# Swaps in a minibinder against a Neomicrococcus glycosyltransferase

The target is a cell wall biosynthesis glycosyltransferase from Neomicrococcus.

Target sequence: MDSELHAALVTAGFYPQLVSDVLEDALAGYTVVSHMVHLETHIDNAEVHRHVTALVVTNETLVVLHVDDEMLDEQGAHVSATVSTETVPLVRLGSIILSYGYYQPQNYKTGDQLMDLTVTASWSGSQRADLVPATCGDPQCDADHGYQGTLPKEDMVLRVSVEADGAAKVDEARRFARALRGASVRATIDAASGVVAGSAVAPSVAR

Starting binder: SEKERRRRIIAKLKELAKKFGAETEEVKEVLKKLEEFVDSGNDDDDKFKRLLARFLNEVFKANQNFKVIVEFQKILKQ

Predicted structure:
């Protein structure tokens, strides 16, 4: 296990040995470039919902790990956890969206603390759209039905704020987001260099 | 009033942190921010919930006992 990633798991303090073991399996054969470990807690109607997200950028992949736990009794004496991993090739990442929140923007100076950051990524865009023509195959129908299907869900959303997570966590997330974006762009550029015979594609989309 | 309810919640959260031996500097800092938020009269419930979540996360780091969450939920339901 990468020593900095392992330290981040220990610092987060959410089943660090379990998460480390599952994550090591998913990272086998890859080199860690950047990581983000984030505990998200939501309070809804006085109920607490927690999950941990570990995001790892490698030389070729984004690994997304989630941990959810569940209380099996009313006293909290028995708990179970589900740990899932998804490994996504960097070349399949769509746009990486960084949304920055600032307070009192009229007073902004270079270097001011970023107050909120949301990082959004998707990889199930048009390739995974379950759209079919609304052709009924019914010979009685004059088949001008448009399209029907489902839109892909957002695949990764990382949200941090100074108020919820502290300034250091926001800065950490910003560094991770830059690394993810850079890795995604690099992978896309490298893949685009394999131009098919008899055609050329201008690399203007990489800017 | 809502301000009075939130002050009662904060008082019980201080007792929770003490009960579970989680009176770390990080927990004390979040409690201070909760007090400042409530004393300012800010009505933004989402911001209040985010500070509450941060409190829970810091307490859980200090004591990974699921009973922390059970007690926390009881405080919010009162």
């Amino acid at each position: 296990m990468d020593s900095e990633l392992h330290a981040a798991l220990v610092t987060a303090g959410f089943y660090p040995q379990l998460v480390s073991d599952v994550l090591e399996d998913a990272l086998a054969g890859y080199t860690v470039v950047s990581h983000m470990v984030h505990l998200e807690t939501h309070i809804d109607n006085a109920e607490v919902h927690r999950h941990v997200t570990a995001l790892v950028v490698t030389n070729e992949t984004l690994v997304v790990l989630h941990v959810d736990d569940e209380m099996l009794d009313e006293q909290g004496a028995h708990v179970s956890a589900t740990v899932s991993t998804e490994t996504v090739p960097l070349v399949r990442l769509g746009s990486i969206i960084l949304s920055y929140g600032y307070y009192q923007p009229q007073n902004y100076k270079t270097g001011d603390q970023l107050m909120d950051l949301t990082v959004t990524a998707s990889w199930s865009g048009s390739q995974r759209a379950d759209l079919v023509p609304a052709t009924c195959g019914d010979p009685q129908c004059d088949a001008d039905h448009g399209y029907q299907g489902t839109l892909p869900k957002e695949d990764m959303v990382l949200r941090v704020s100074v108020e919820a997570d502290g300034a250091a966590k926001v800065d950490e997330a910003r560094r991770f987001a830059r690394a993810l974006r850079g890795a995604s762009v690099r992978a896309t550029i490298d893949a685009a260099s394999g131009v098919v015979a008899g055609s050329a594609v201008a690399p203007s989309v990489a800017r | 009033s809502e301000k009075e309810r939130r002050r009662r919640i904060i008082a019980k959260l201080k007792e929770l942190a003490k009960k579970f031996g989680a009176e770390t500097e990080e927990v004390k800092e979040v409690l201070k921010k909760l007090e400042e938020f409530v004393d300012s009269g800010n009505d933004d419930d989402d911001k209040f919930k985010r500070l509450l979540a941060r409190f829970l996360n810091e307490v859980f780091k200090a004591n990974q006992n699921f009973k922390v969450i059970v007690e926390f939920q009881k405080i919010l339901k009162q």

All structures and binding changes described here are computational predictions, not experimental observations.

## K49->L

Binder K49, on helix 3, only grazes target I43. What does a leucine do there?

Prediction: The modelled interaction is about the same, and the swap is not kept. Leucine does pack against I43, but this small hydrophobic contact apparently adds little.

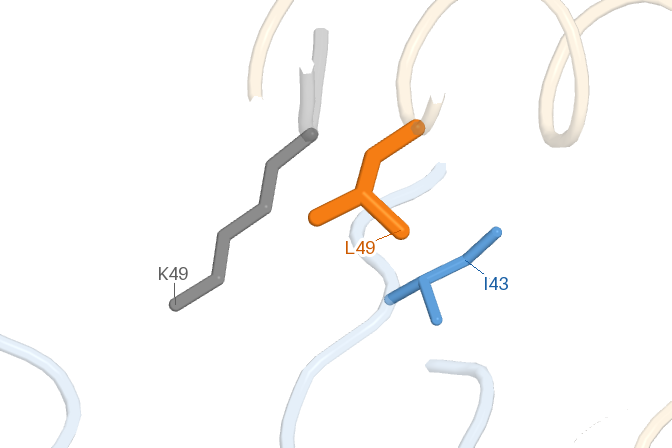
K49->L beside target I43, with the old side chain gray, the new one orange and the target blue. Only one of the repeated predictions is pictured each time, with dashes for its possible hydrogen bonds; some don't hold up in repeat predictions, and the text doesn't count them.

## K47->R + Q64->G + Q73->K

Binder K47 (helix 3) forms a salt bridge with target E163, while Q64 (loop) and Q73 (helix 4) hydrogen-bond to the target backbone at G13 and V48, respectively. How does this variant fare?

Prediction: It is expected to bind more weakly and is dropped. R47 keeps the salt bridge and K73 still rests on V48, but both backbone bonds disappear, a plausible cause.

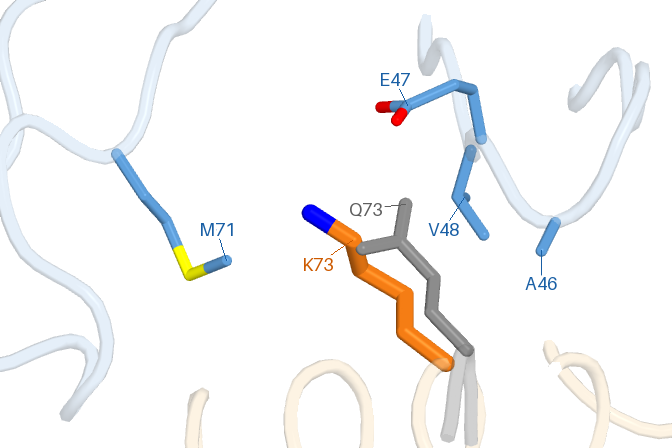
Q73->K with target A46, E47, V48 and M71.

## K61->H + K67->Q

Binder K61 (helix 3) brushes target T11 and A12, and K67 (helix 4) brushes target Q75. Does replacing these lysines matter?

Prediction: Modelled binding hardly changes, so the parent sequence stays. H61 packs against T11 and bonds to its backbone, while Q67 remains marginal. The new bond may only repay the cost of displacing water.

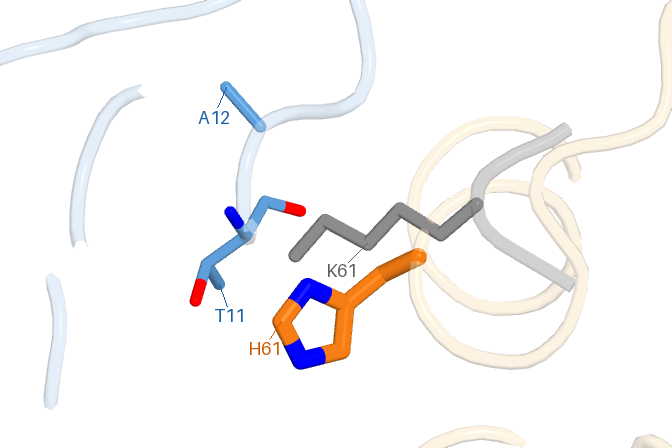
K61->H with target T11 and A12.

## L56->R + F60->L + Q64->S

On binder helix 3, L56 contacts target V48, and F60 lies against target F14 and R50. Loop residue Q64 bonds to target G13. What follows from swapping all three?

Prediction: The modelled interaction gets much weaker, and the variant is discarded. No reliable bound arrangement emerges. Burying a charge against V48 could be responsible, though the swaps are not separated.

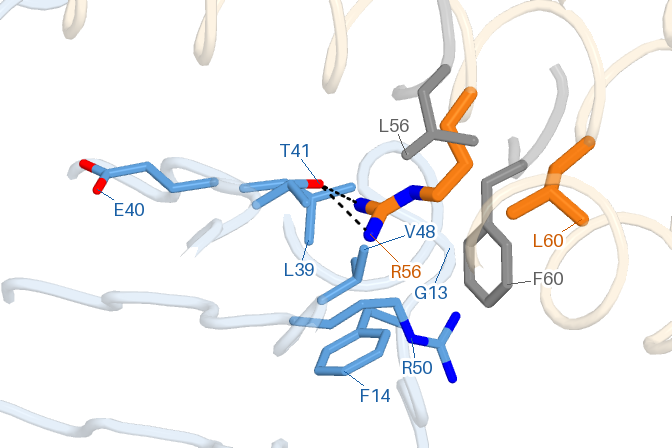
L56->R + F60->L near target F14, T41, V48 and R50.

## K47->R + R54->L

On binder helix 3, K47 pairs with the charge of target E163, and R54 bonds to its backbone. What is the effect of these swaps?

Prediction: Computed binding holds level, and neither is adopted. R47 preserves the salt bridge, L54 merely skims target A164, and binder N57 loses its packing with target L39. The backbone bond from R54 seems dispensable here.

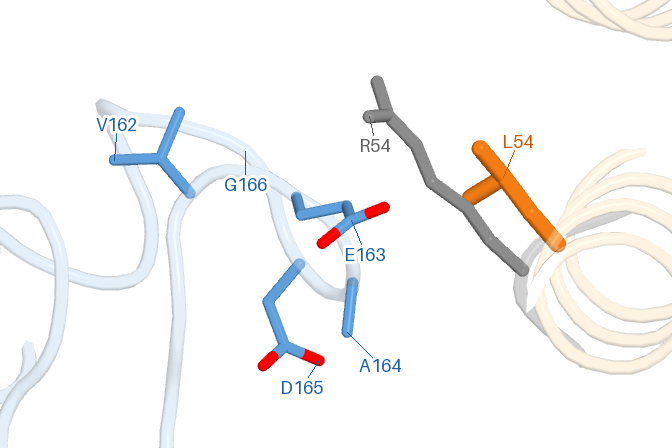
R54->L beside target V162 through G166.

## F60->N + L76->M

Binder F60 (helix 3) packs against target F14 and R50, and L76 (helix 4) against target I43 and A46. How do asparagine and methionine compare?

Prediction: The variant is predicted to bind more tightly and becomes the parent sequence. N60 hydrogen-bonds to target R50 and the A12 backbone, while M76 retains only A46. A small amide may suit these polar groups better than a ring, but neither swap is tested alone.

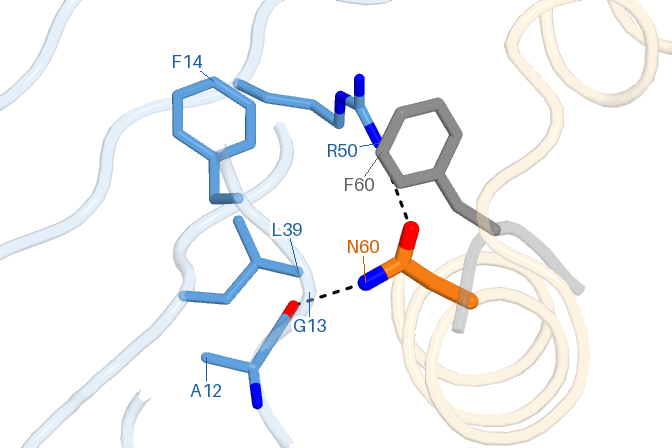
F60->N among target A12, G13, F14, L39 and R50.

## L51->F + A53->M + R54->F

Along binder helix 3, L51 grazes target E163, A53 sits against target T41, and R54 touches target A164 and bonds to the V162 backbone. What happens with large hydrophobic residues here?

Prediction: Much weaker binding is predicted, leaving the parent sequence unchanged. The binder cannot be placed with confidence. Methionine may crowd T41, although either phenylalanine could also interfere.

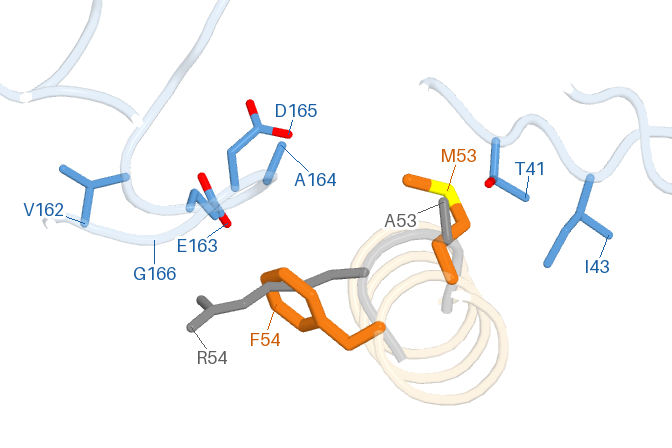
R54->F + A53->M with target T41, I43 and V162 through G166.

## E58->S + Q73->N

Binder E58 (helix 3) has no stable target contact. Q73 (helix 4) lies against target E47 and V48 and bonds to the V48 backbone. Does shortening both make a difference?

Prediction: The modelled interaction weakens sharply, and both swaps are dropped. S58 stays out of contact, N73 only skims its neighbours, and binder K77 loses target A46. Asparagine, one methylene shorter, probably cannot reach the backbone.

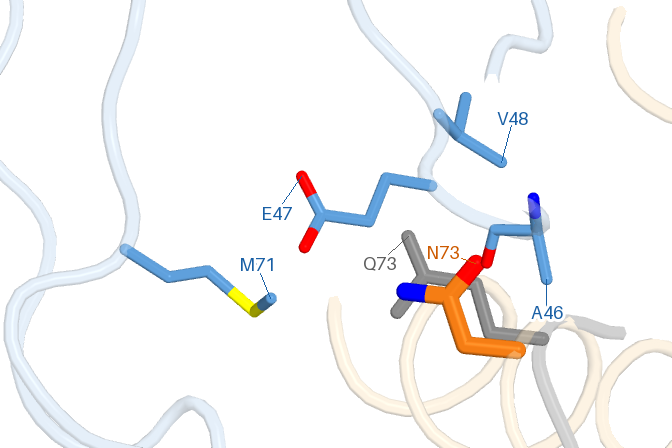
Q73->N with target A46, E47, V48 and M71.

## V70->R

Binder V70, on helix 4, lightly touches target M71 and the loop from E74 to G76. How does arginine fare there?

Prediction: This variant is predicted to bind more weakly and is set aside. R70 brushes the loop without pairing with E74, and binder R50 loses its salt bridge to target E163. The longer side chain may nudge the binder out of position.

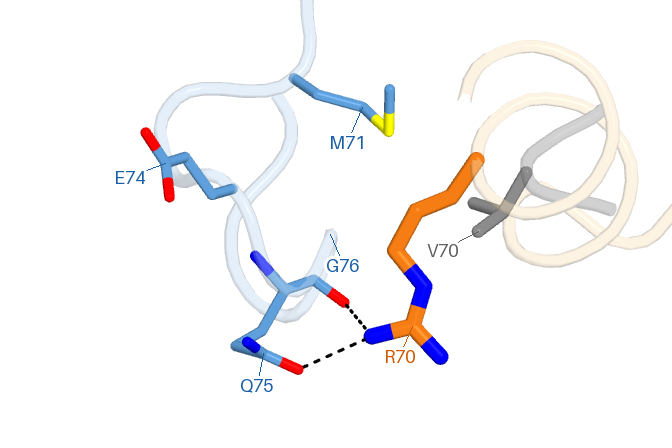
V70->R near target M71, E74, Q75 and G76.

## A53->M + I69->D + Q73->L

Binder A53 (helix 3) meets target T41. On helix 4, I69 packs against target V48 and R50, and Q73 bonds to the V48 backbone. What does this combination do?

Prediction: Computed binding becomes far weaker, and the parent sequence stands. No dependable complex results. Leucine's side chain cannot hydrogen-bond, aspartate brings charge beside V48, and methionine adds bulk, so any of them could contribute.

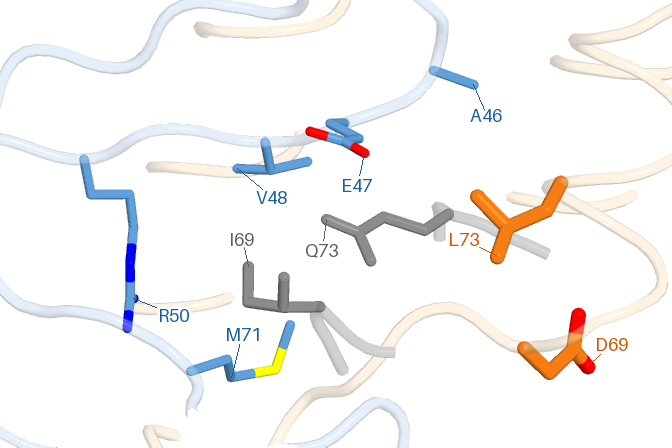
Q73->L + I69->D, laid onto the earlier design's pose, with target E47, V48 and R50.

## K49->S

Binder K49 (helix 3) still makes only glancing contact with target I43. What if it shrinks to serine?

Prediction: There is little change in modelled binding, and lysine stays. S49 also grazes I43, while binder N60 gains target L39 and binder L52 loses I43. With leucine tolerated too, position 49 looks peripheral.

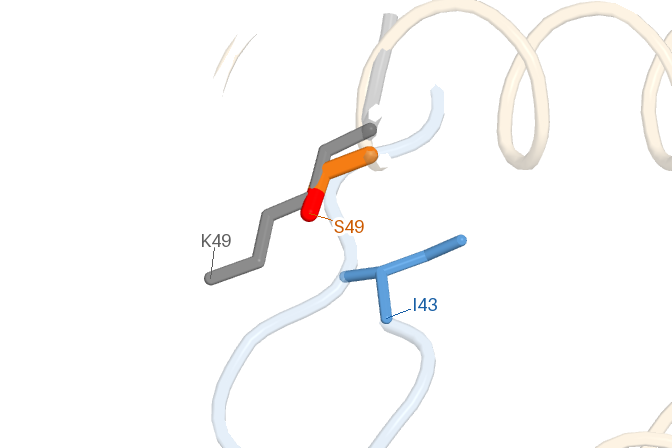
K49->S beside target I43.

## F37->M + K67->Q

Neither binder F37 (helix 2) nor K67 (helix 4) now touches the target consistently. Does swapping them register?

Prediction: Expected binding is much as before, and neither swap is kept. M37 remains off the interface and Q67 brushes target Q75. Binder Q64 gains a backbone bond to target V10, and K47 loses packing with target E163, apparently minor adjustments.

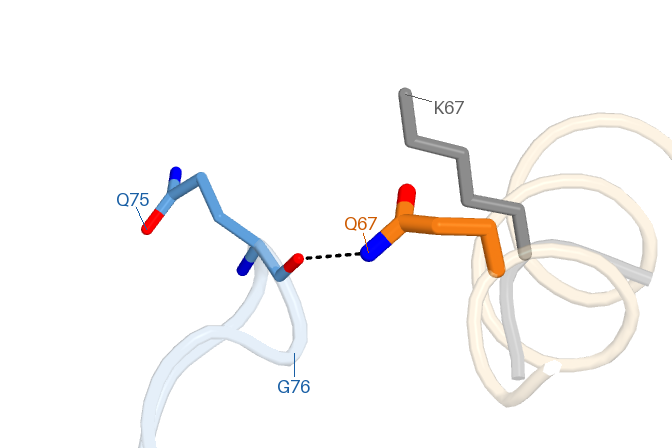
K67->Q near target Q75 and G76.

## N57->L

Binder N57, on helix 3, packs against target L39 and hydrogen-bonds to its backbone and to target T41. What comes of a similarly sized nonpolar residue?

Prediction: The modelled interaction stays roughly level, and N57 is retained. Leucine forfeits those bonds and only skims target L39, A164 and D165. Binder L56 gains packing against T41, which may compensate.

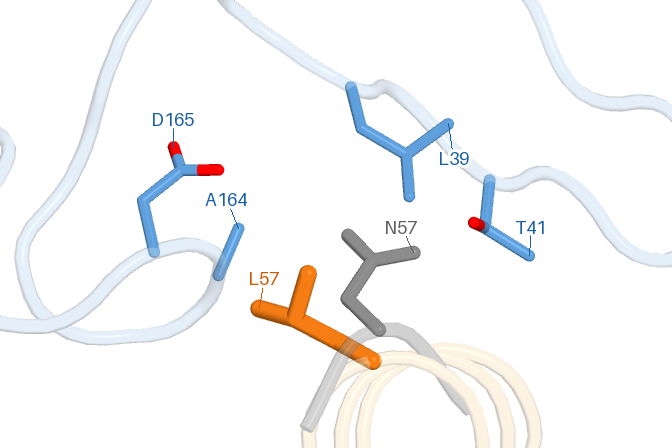
N57->L with target L39, T41, A164 and D165.

## F66->R

Binder F66, on helix 4, rests against target M71 and G76. What happens when a charged chain replaces the ring?

Prediction: The modelled interaction gets stronger, and R66 joins the parent sequence. It forms a salt bridge with target D69, hydrogen-bonds to Y15, and packs against M71 and V79. These contacts plausibly outweigh repulsion from nearby target R50. Binder K47, L56 and Q64 also gain contacts.

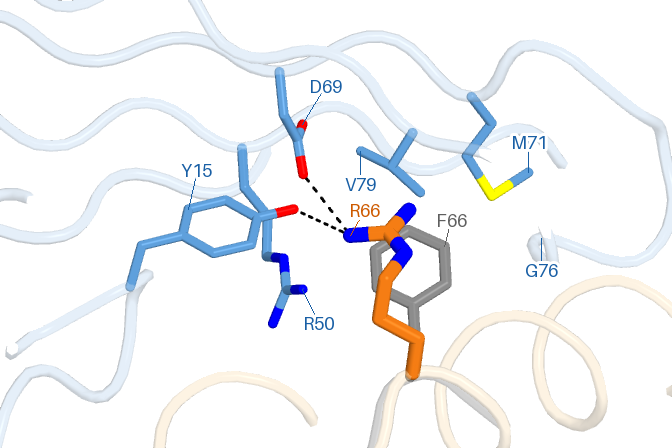
F66->R among target Y15, R50, D69, M71, G76 and V79.

## S40->A + K47->R + R50->T

Binder S40 (helix 2) makes no lasting target contact, while binder K47 and R50 (helix 3) both form salt bridges with target E163. How does this trio of swaps perform?

Prediction: Tighter binding is predicted, and all three are carried forward. R47 keeps a salt bridge, T50 packs against target E163 and A164, and A40 stays clear. Close packing may be worth more than a second charge at E163, though no variant isolates R50->T.

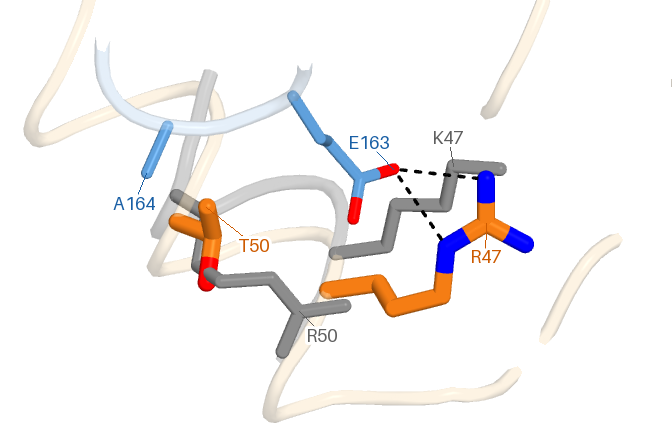
R50->T + K47->R with target E163 and A164.

## L56->P

Binder L56, within helix 3, now packs against target T41 and V48. What does proline do in its place?

Prediction: The variant is predicted to bind far more weakly, so leucine stays. P56 scarcely reaches T41, and binder R66 loses target V79. Proline removes hydrophobic packing and, lacking a backbone NH, probably distorts the helix too.

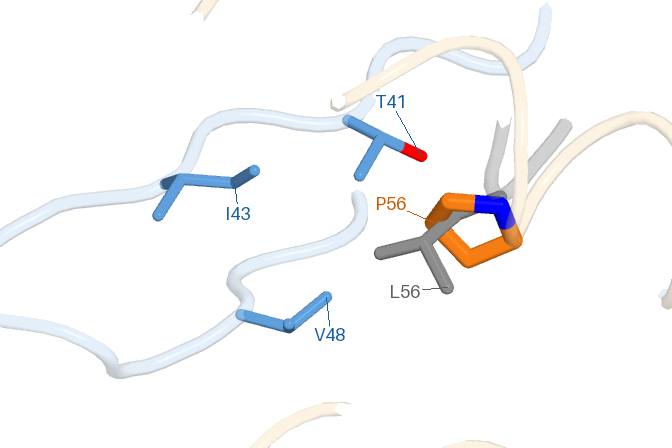
L56->P with target T41, I43 and V48.

## R47->M + Q64->R

Binder R47 (helix 3) pairs with target E163, and loop residue Q64 lies against target G13. What results from moving the positive charge to the loop?

Prediction: Modelled binding gets much weaker, and the variant is dropped. M47 touches E163 without a salt bridge, R64 still meets G13, and binder L56 loses target T41. Leaving E163 unpaired may be costly, as may arginine in the loop.

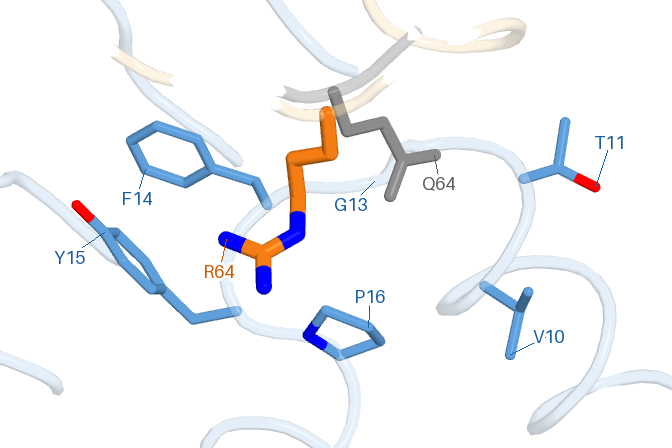
Q64->R near target V10, T11 and G13 through P16.

## R54->K + N57->Q

On binder helix 3, R54 bonds to the backbone of target V162 and E163, while N57 touches target L39 and bonds to T41. How do two conservative swaps play out?

Prediction: The computed interaction is far weaker, and neither is kept. K54 loses the backbone bonds, Q57 adds a bond to the T41 backbone, and binder R66 loses target V79. Since leucine is tolerated at each position in earlier variants, these contacts do not readily explain so large a drop.

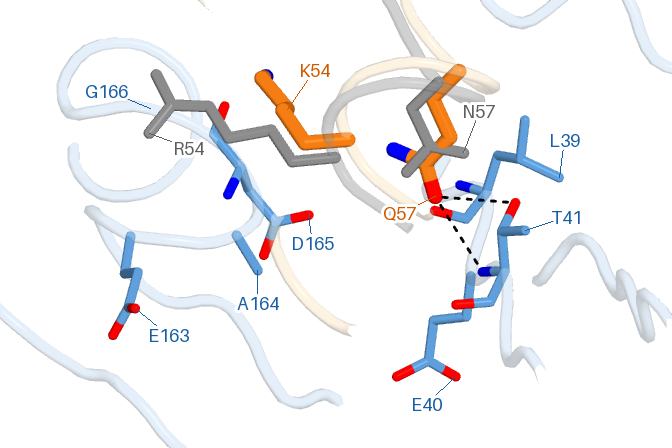
N57->Q + R54->K with target L39 through T41 and E163 through G166.

## F60->N + L76->M + F66->R + S40->A + K47->R + R50->T

The best design carries these six swaps and is predicted to bind far more tightly than the start, with a confidently modelled interface.

Final sequence: SEKERRRRIIAKLKELAKKFGAETEEVKEVLKKLEEFVDAGNDDDDRFKTLLARFLNEVNKANQNRKVIVEFQKIMKQ

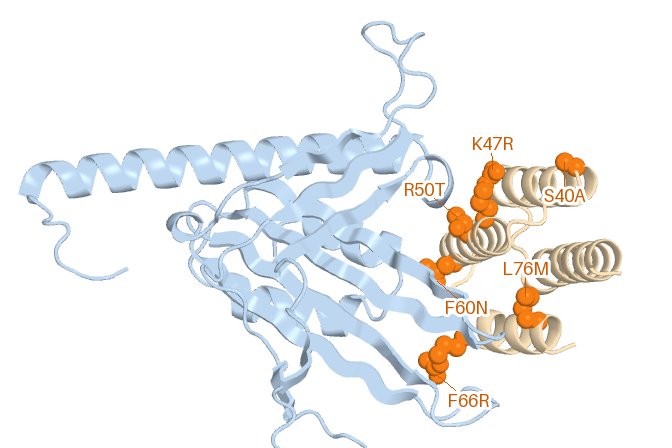
The final complex, with the target pale blue, the binder pale orange and the swapped side chains as orange spheres.

## What this target wants from a binder

The predictions favor a hydrophobic core on binder helices 3 and 4, with L52, A53, L56, I69 and F72 covering target T41, I43 and V48. Beside it, they favor glutamine at binder position 73, long enough to bond to the V48 backbone. Every variant replacing it weakens modelled binding, though always alongside other swaps.

Around this core, the favored design has a small amide at 60 for target A12 and R50, and a positive charge at 47 with threonine at 50 for target E163, all drawn from combined swaps. Arginine at 66 helps on its own, although only its packing against target V79 persists in the final model.

The predictions argue against proline at binder position 56 and arginine at 70. Less directly, they disfavor charge at 56 or 69, bulk at 53, replacing Q64, and combining K54 with Q57. Positions 49, 61 and 67 tolerate the swaps tried, and extra contacts there bring no clear predicted gain.